How does an antibody grip a surface that mixes greasy helical side chains with a scattering of carboxylates? It must cover the first without burying the second unpaired. That is the problem posed by this site on a polymerase nucleotidyl transferase domain-containing protein from Aminivibrio. All structures and binding effects here come from computation, not experiment.

Target: MTAQRPVEDKKTIFATLETVRNDLSTLGVVSIGLFGSFARGEQNDESDVDLLVEFEEEKRTFDNFMDLAFLLESLFGRKVEIITPEAMSPYILPTVLKEVELFHVAA

Starting antibody Fv: VH: EVQLVESGGGLVQPGGSLRLSCAASGFTYEVHLIHWVRQSPGKGLEWVARIFRVGQITRYADSVKGRFTISADTSKNTAYLQMNSLRAEDTAIYYCSRLPPSKSGDSSYWGQGTLVTVSS VL: DIQMTQSPILLSASVGDRVTITCRASQDISNDLAWYQQRTNGSPRLLIYSASNLESGVPSRFSGSRSGTDFTLTISSLQPEDIADYYCQQDLGLPLTFGAGTKVEIK

Modelled complex:
């Protein structure tokens, strides 16, 4: 297990996601968008990882959502906050989209 | 060459226990996802359990929940299936497999299987 | 659970014949379907992924297709080495489920 140390920056987050493409695809993940302090380079030792996640519609289930959260928390050594575009406030989403950096599971 | 090798099968009485092992070799990267699938004349191919090695995240078929435990060794490329409270209907050839999503285009890999017989 | 209804159970044909095996899913599974070959005393071998894509190293006489929830495996010219059992498998969701299988024999 390589994720004992918390990820420190967005470069490490994206490199780590690269290592688990098949796991992400198994859970139905289409893309992962990084936003919040990690996307802005403002993270500190207590920062959560904020993720905007798009699922295949048929695989957007509670079980897959929870399995993804545990998977990514284990990988990143940090708490992750996962939200889908469908669940995000229409007042907040435009701001998030301006800073989001995307990881596409299908390369 | 990529191989998955099961071991630990055998003859056991109902109510007994067995531990199956799945050793992975020949992969150029760490194997993250393992399934156990069993095959019997009565029920054909039947999915049993899945583990993501990262985080030890497990899912089980309803027929084995509470009786079987899938696990992975964090220091080796090996997965396990602990089978407790075995029943006659658990008699099958047990395969460990790497079954990527069919959309990914990645290859699937199956071991040769290990026979578990549950009989008085 | 998603049921996979496979037919025929037994298919007997001559070398060179075109043979067709079908699976029907109990619900829409998109293209999340694989076909496997299993020879006597062997392990399953992937033939077709994503309903219609040929796996590397599989002869081009094998093909797969989808019409709604009906999926078809075709062998365009049956060869002696194609004697085996054939299974479909869905991976839209857990539990992963398989068809009951088709035994292919040569007359």

Binder residues are marked HC (heavy chain) or LC (light chain) and numbered sequentially along each chain; unmarked residues are the target's. Initially, CDR-H2 lies against Leu27, Phe70, Leu71 and Leu75, HC Arg50 and HC Arg59 pair with Asp67, and the light chain faces Glu56, Glu58 and Lys59. Each trial modifies the incumbent, the best design so far, and is judged against it.

Trial 1. Is the HC Phe52 to Ile variant predicted to bind worse?

Result: Yes, worse. The CDR-H2 ring rests on Asp23, Thr26 and Leu27, whereas isoleucine reaches only Asp23 and Leu27. In this setting, the smaller side chain probably leaves too much of the helix uncovered.

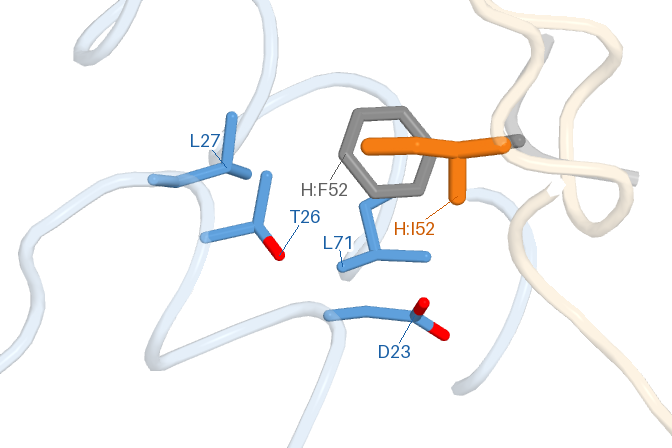
HC Phe52 to Ile beside Asp23, Thr26, Leu27 and Leu71, with the old side chain gray, the new one orange and target residues blue. Each close-up shows one of several predicted models, with close polar atoms joined by dashes; only those that persist from model to model count as bonds in the text.

Trial 2. Is HC Ser104 to Thr likely to gain or lose affinity?

Result: Likely neither; predicted affinity holds. In CDR-H3, serine only grazes Asn22, while threonine hydrogen-bonds to it and leans on Arg21. However, HC Lys103 stops packing against Glu56, which may cancel the gain. The incumbent stays.

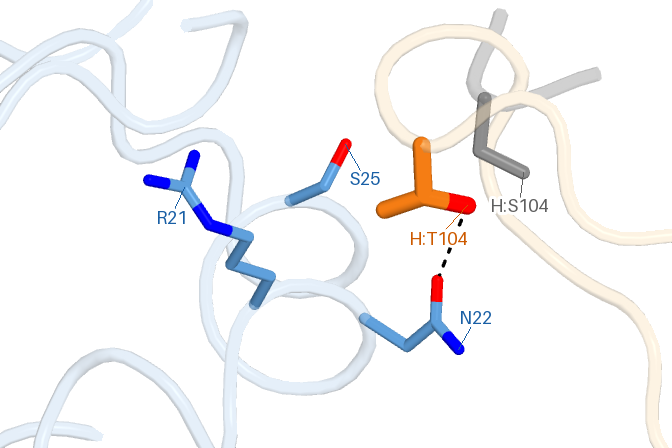
HC Ser104 to Thr near Arg21, Asn22 and Ser25.

Trial 3. Tighter or looser binding after HC Arg59 to Ser, HC Asp106 to Ser, LC Asp32 to Glu and LC Leu92 to Phe?

Result: Far looser, by prediction. The variant cannot be placed reliably, so its contacts are unknown. Serine cannot reproduce the salt bridges from HC Arg59 to Asp63 and Asp67, a plausible cost. The hydrogen bond from HC Asp106 to Asn22 is also at risk, and LC Glu32 keeps the negative charge that sat near Glu56.

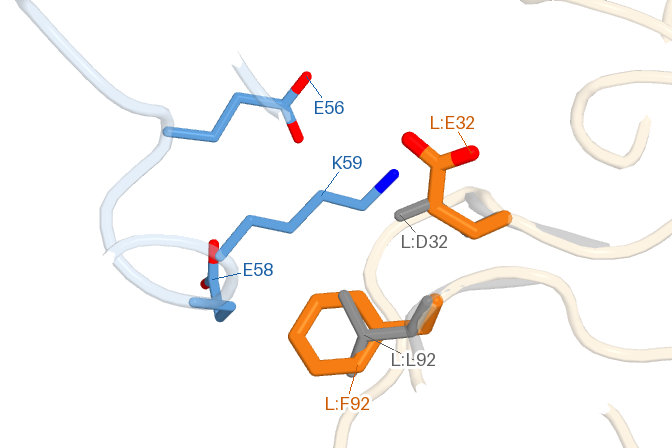
LC Leu92 to Phe and LC Asp32 to Glu, overlaid on the incumbent's pose, with Glu56, Glu58 and Lys59.

Trial 4. After LC Asp32 to Tyr, is the target expected to be bound more or less avidly?

Result: More avidly, it seems. The CDR-L1 aspartate puts like charge beside Glu56. Tyrosine instead hydrogen-bonds to Glu56 and packs against it, Glu58 and Lys59. LC Ser30 now meets Glu58, although LC Leu92 loses Lys59. Trading repulsion for a neutral donor with a broad ring probably explains the gain. This variant becomes the incumbent.

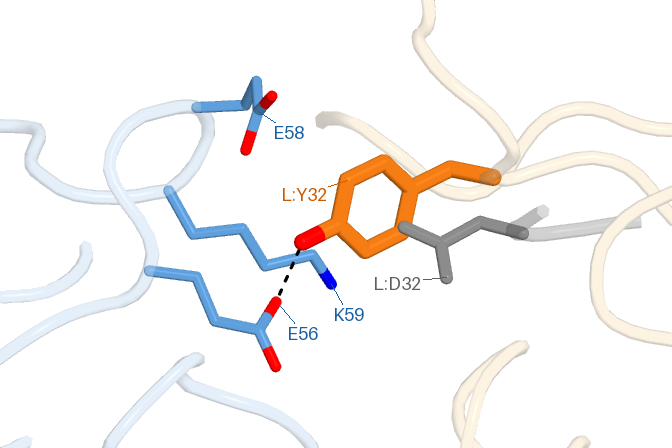
LC Asp32 to Tyr with Glu56, Glu58 and Lys59.

Trial 5. In what direction, if any, would HC Gly55 to Asp, HC Lys103 to Phe, LC Ser30 to Gly and LC Tyr32 to Phe move predicted binding?

Result: Sharply downward, with no dependable pose. Phenylalanine can supply neither the HC Lys103 salt bridge nor the LC Tyr32 hydrogen bond to Glu56. The new aspartate may also disturb the backbone bond from HC Gly55 to Ser74. These effects cannot be separated.

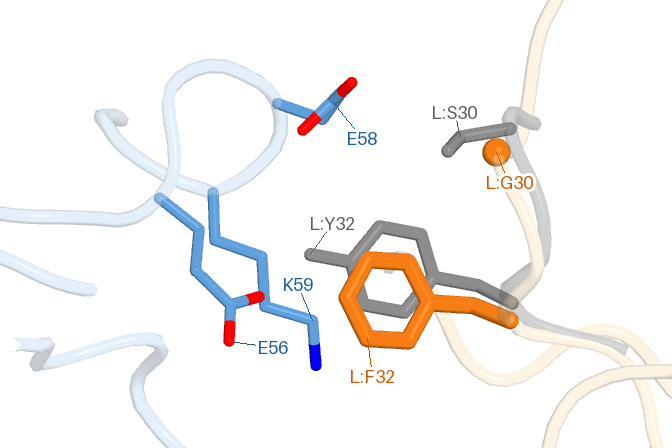
LC Tyr32 to Phe and LC Ser30 to Gly, overlaid on the incumbent's pose, with Glu56, Glu58 and Lys59.

Trial 6. Is the HC Tyr29 to Ser variant predicted to bind worse?

Result: No, about equally. This CDR-H1 tyrosine merely brushes Asn22, and serine makes no lasting contact, so the ring apparently contributes little. The mutation is not kept.

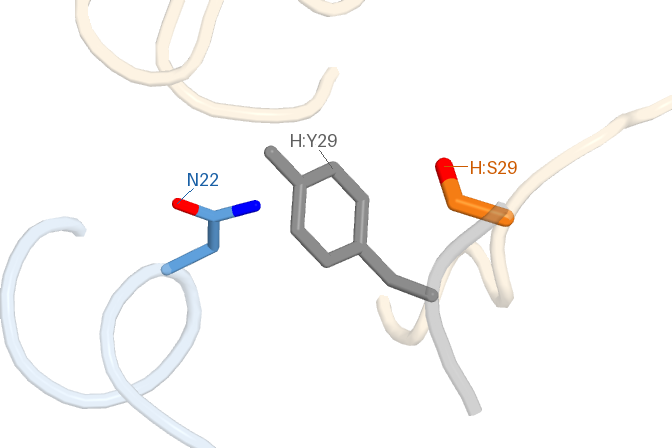
HC Tyr29 to Ser near Asn22.

Trial 7. Is affinity likely to rise or fall with HC Val31 to Gly, HC Leu33 to Phe, HC Phe52 to Ile and LC Ser30 to Trp?

Result: Predicted to rise. HC Leu33 touches only Thr26, but phenylalanine there spans Asp23, Thr26 and Leu27, ground previously covered by HC Phe52. HC Ile52 only skims Asp67 and Leu71. HC Gly31 comes just within reach of Asn22 and Asp23, and neighboring HC His32 gains packing and hydrogen bonds with Asp23. LC Trp30 lies on Glu58, as serine did, while contacts from HC Pro101 to Ser25 and LC Tyr32 packing on Glu56 lapse.

The relocated ring may explain why isoleucine is now tolerated, but credit belongs to the set. All four mutations enter the incumbent.

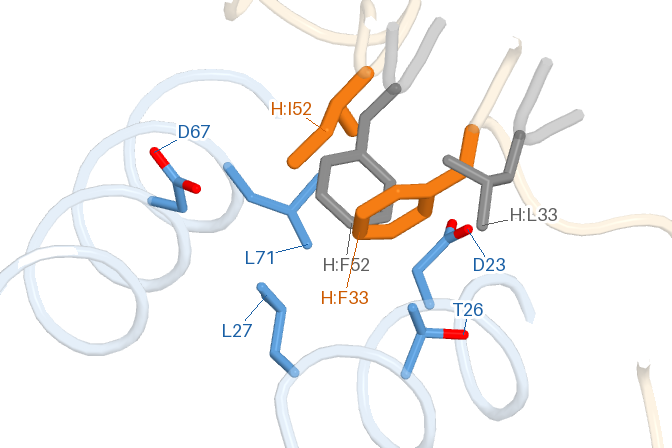
HC Phe52 to Ile and HC Leu33 to Phe with Asp23, Thr26, Leu27, Asp67 and Leu71.

Trial 8. Tighter or looser after HC Tyr29 to Ser, HC Glu30 to Asp, LC Asn53 to Ser and LC Glu55 to Gln?

Result: Tighter, in the prediction. A faint touch on Asn22 passes from HC position 30 to 29, and HC Val54 picks up Met1. Neither CDR-L2 position holds a target contact before or after. These small shifts do not really explain the gain. All four mutations are carried forward.

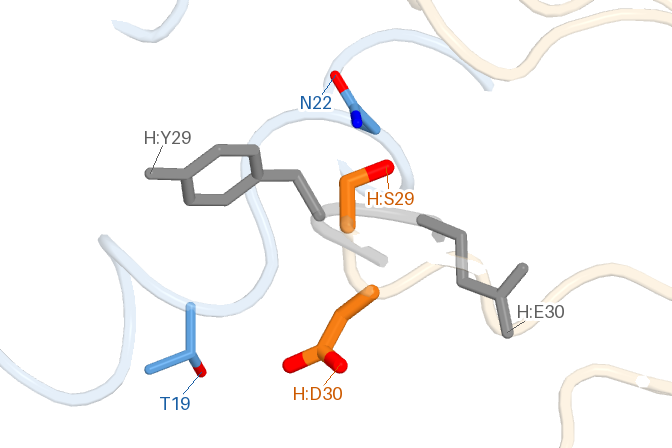
HC Tyr29 to Ser and HC Glu30 to Asp near Thr19 and Asn22.

Trial 9. After HC Phe33 to Leu, is the target expected to be bound more or less avidly?

Result: Less avidly, it seems. Leucine keeps Thr26 but gives up Asp23 and Leu27, and HC His32 loses its hydrogen bonds to Asp23. This lone reversal suggests that the ring both covers the helix and helps position its neighbor. The phenylalanine stays.

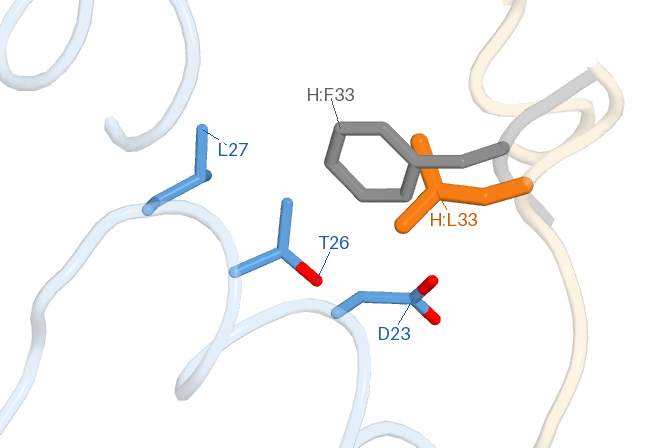
HC Phe33 to Leu with Asp23, Thr26 and Leu27.

Trial 10. Which way, if at all, would HC Ser102 to Asp move predicted binding?

Result: Downward. The CDR-H3 serine has no regular partner, aspartate only grazes Asn22 and Ser25, and HC Val54 loses Met1. An unpaired carboxylate approaching an acidic surface may be costly, though the contacts leave the cause uncertain.

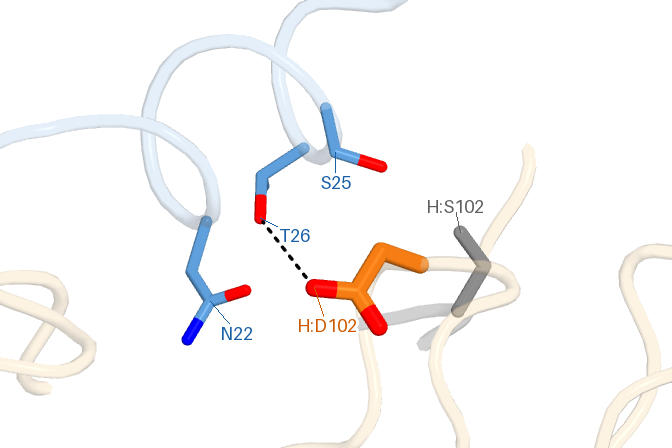
HC Ser102 to Asp near Asn22, Ser25 and Thr26.

Trial 11. Is a variant with HC Asp30 to Glu, HC Gly31 to Ala, HC Phe33 to Val and LC Tyr32 to Gly predicted to bind worse?

Result: Yes, far worse, and its placement is uncertain. Two rings disappear together: HC Phe33 from the helix around Thr26, and LC Tyr32, which in the incumbent hydrogen-bonds to both Glu56 and Glu58. Their loss is a likelier cause than the modest changes at HC positions 30 and 31.

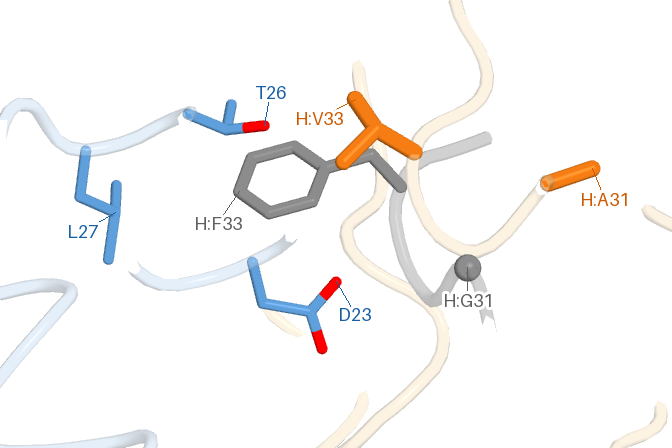
HC Phe33 to Val and HC Gly31 to Ala with Asp23, Thr26 and Leu27.

Trial 12. Is affinity likely to be gained or lost with HC Gly31 to His, HC Ile52 to Pro, LC Asp91 to Gly and LC Leu92 to Tyr?

Result: A large loss is predicted, and no convincing pose emerges. In the incumbent, LC Asp91 and LC Leu92 make backbone hydrogen bonds to Lys59, which depend on the shape of CDR-L3. Glycine could loosen that loop, proline could distort CDR-H2, and histidine could crowd Asp23.

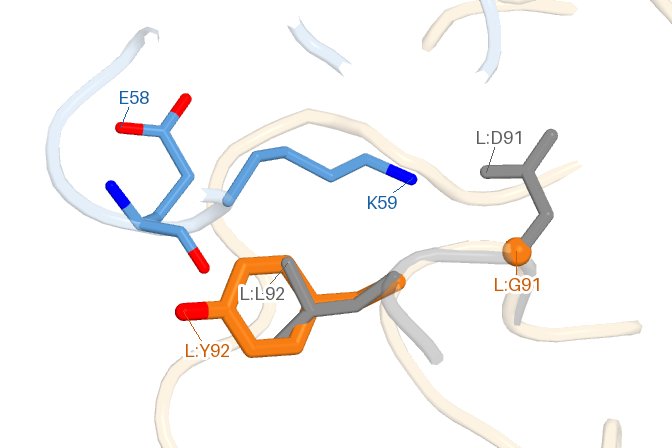
LC Leu92 to Tyr and LC Asp91 to Gly, overlaid on the incumbent's pose, with Glu58 and Lys59.

Trial 13. Tighter or looser after HC Ile52 to Gln, HC Val54 to Met, HC Ser102 to Phe and LC Leu92 to Pro?

Result: Much looser, as modelled, without a trustworthy pose. Compact HC Val54 sits against Met1, Leu71 and Leu75, where methionine may fit poorly. Proline could also upset the LC Leu92 backbone bond to Lys59. No single mutation can be blamed.

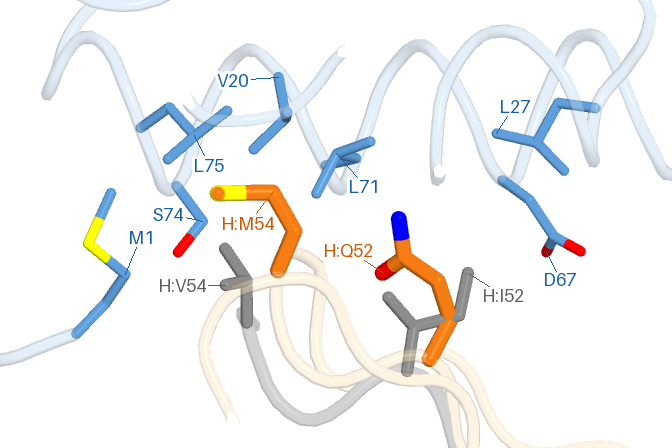
HC Val54 to Met and HC Ile52 to Gln, overlaid on the incumbent's pose, with Met1, Val20, Leu27, Asp67, Leu71, Ser74 and Leu75.

Trial 14. After HC Gly31 to Lys, HC Arg50 to Leu, HC Val54 to Tyr and LC Trp30 to Asp, is binding expected to be more or less avid?

Result: Far less avid, it seems, and the binding arrangement is unresolved. Leucine cannot replace the salt bridge from HC Arg50 to Asp67, and aspartate brings negative charge to where LC Trp30 lies on Glu58. Tyrosine may also overfill the valine's hydrophobic niche.

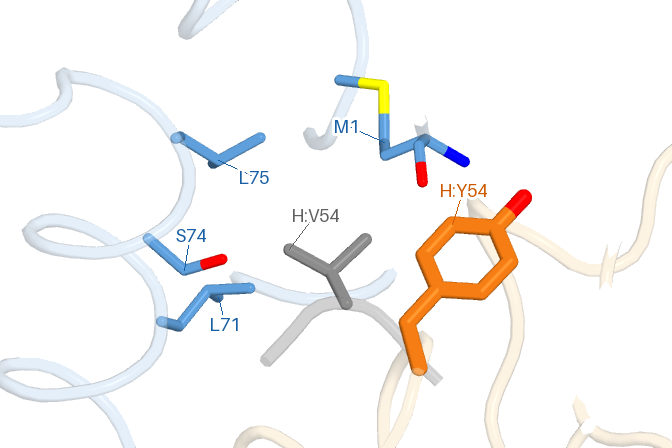
HC Val54 to Tyr, overlaid on the incumbent's pose, with Met1, Leu71, Ser74 and Leu75.

Trial 15. In what direction, if any, would HC Phe33 to Leu, HC Ile52 to Phe, LC Trp30 to Ser and LC Tyr32 to Asp move predicted binding?

Result: Steeply downward. All four restore starting residues. HC Leu33 retains only Thr26, and HC His32 loosens its hold on Asp23. LC Ser30 misses Glu58, and LC Asp32 again confronts Glu56 with like charge. HC Phe52 regains Asp23 and Leu27, HC Pro101 meets Asn22 and Thr26, and HC Val54 trades Met1 for Ser74, but these apparently fail to compensate.

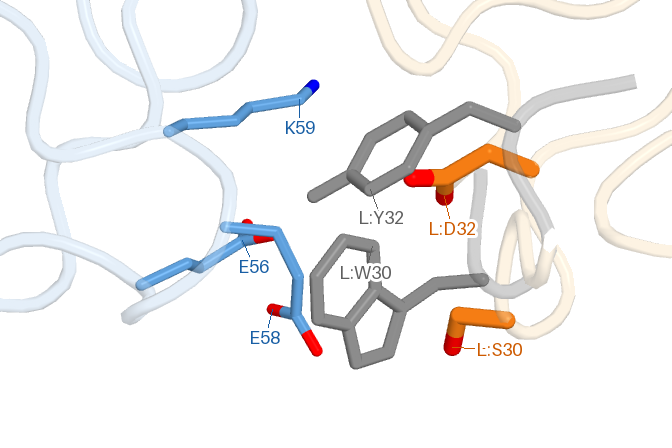
LC Tyr32 to Asp and LC Trp30 to Ser with Glu56, Glu58 and Lys59.

The best design overall comes from trial 8 and includes the mutations of trials 4 and 7. It is predicted to bind far better than the start, through a confidently modelled interface.

Final sequence: VH: EVQLVESGGGLVQPGGSLRLSCAASGFTSDGHFIHWVRQSPGKGLEWVARIIRVGQITRYADSVKGRFTISADTSKNTAYLQMNSLRAEDTAIYYCSRLPPSKSGDSSYWGQGTLVTVSS VL: DIQMTQSPILLSASVGDRVTITCRASQDIWNYLAWYQQRTNGSPRLLIYSASSLQSGVPSRFSGSRSGTDFTLTISSLQPEDIADYYCQQDLGLPLTFGAGTKVEIK

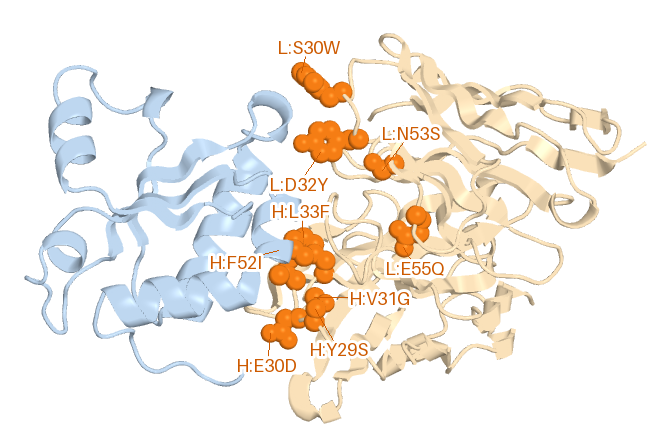
The final complex, with the target pale blue, the binder pale orange and side chains that differ from the start as orange spheres.

What does this target want? The predictions most clearly favor phenylalanine at HC position 33, covering Asp23, Thr26 and Leu27 while HC His32 bonds to Asp23, and tyrosine at LC position 32, offering a ring and a neutral donor to the Glu56 to Lys59 stretch.

Other supports appear in the best model but are not tested singly. HC Arg50 and HC Arg59 supply positive charge to Asp67, the latter also to Asp63. HC Val54 and HC Ile57 provide branched hydrophobic side chains around Leu71, and LC Trp30 covers Glu58. Backbone bonds link HC Gly55 to Ser74, and LC Asp91 and LC Leu92 to Lys59.

The predictions disfavor aspartate at LC position 32 or HC position 102, and leaving the Thr26 helix without an aromatic partner. Removing the arginines or putting proline into the contact loops also looks risky, though that evidence comes only from combined mutations.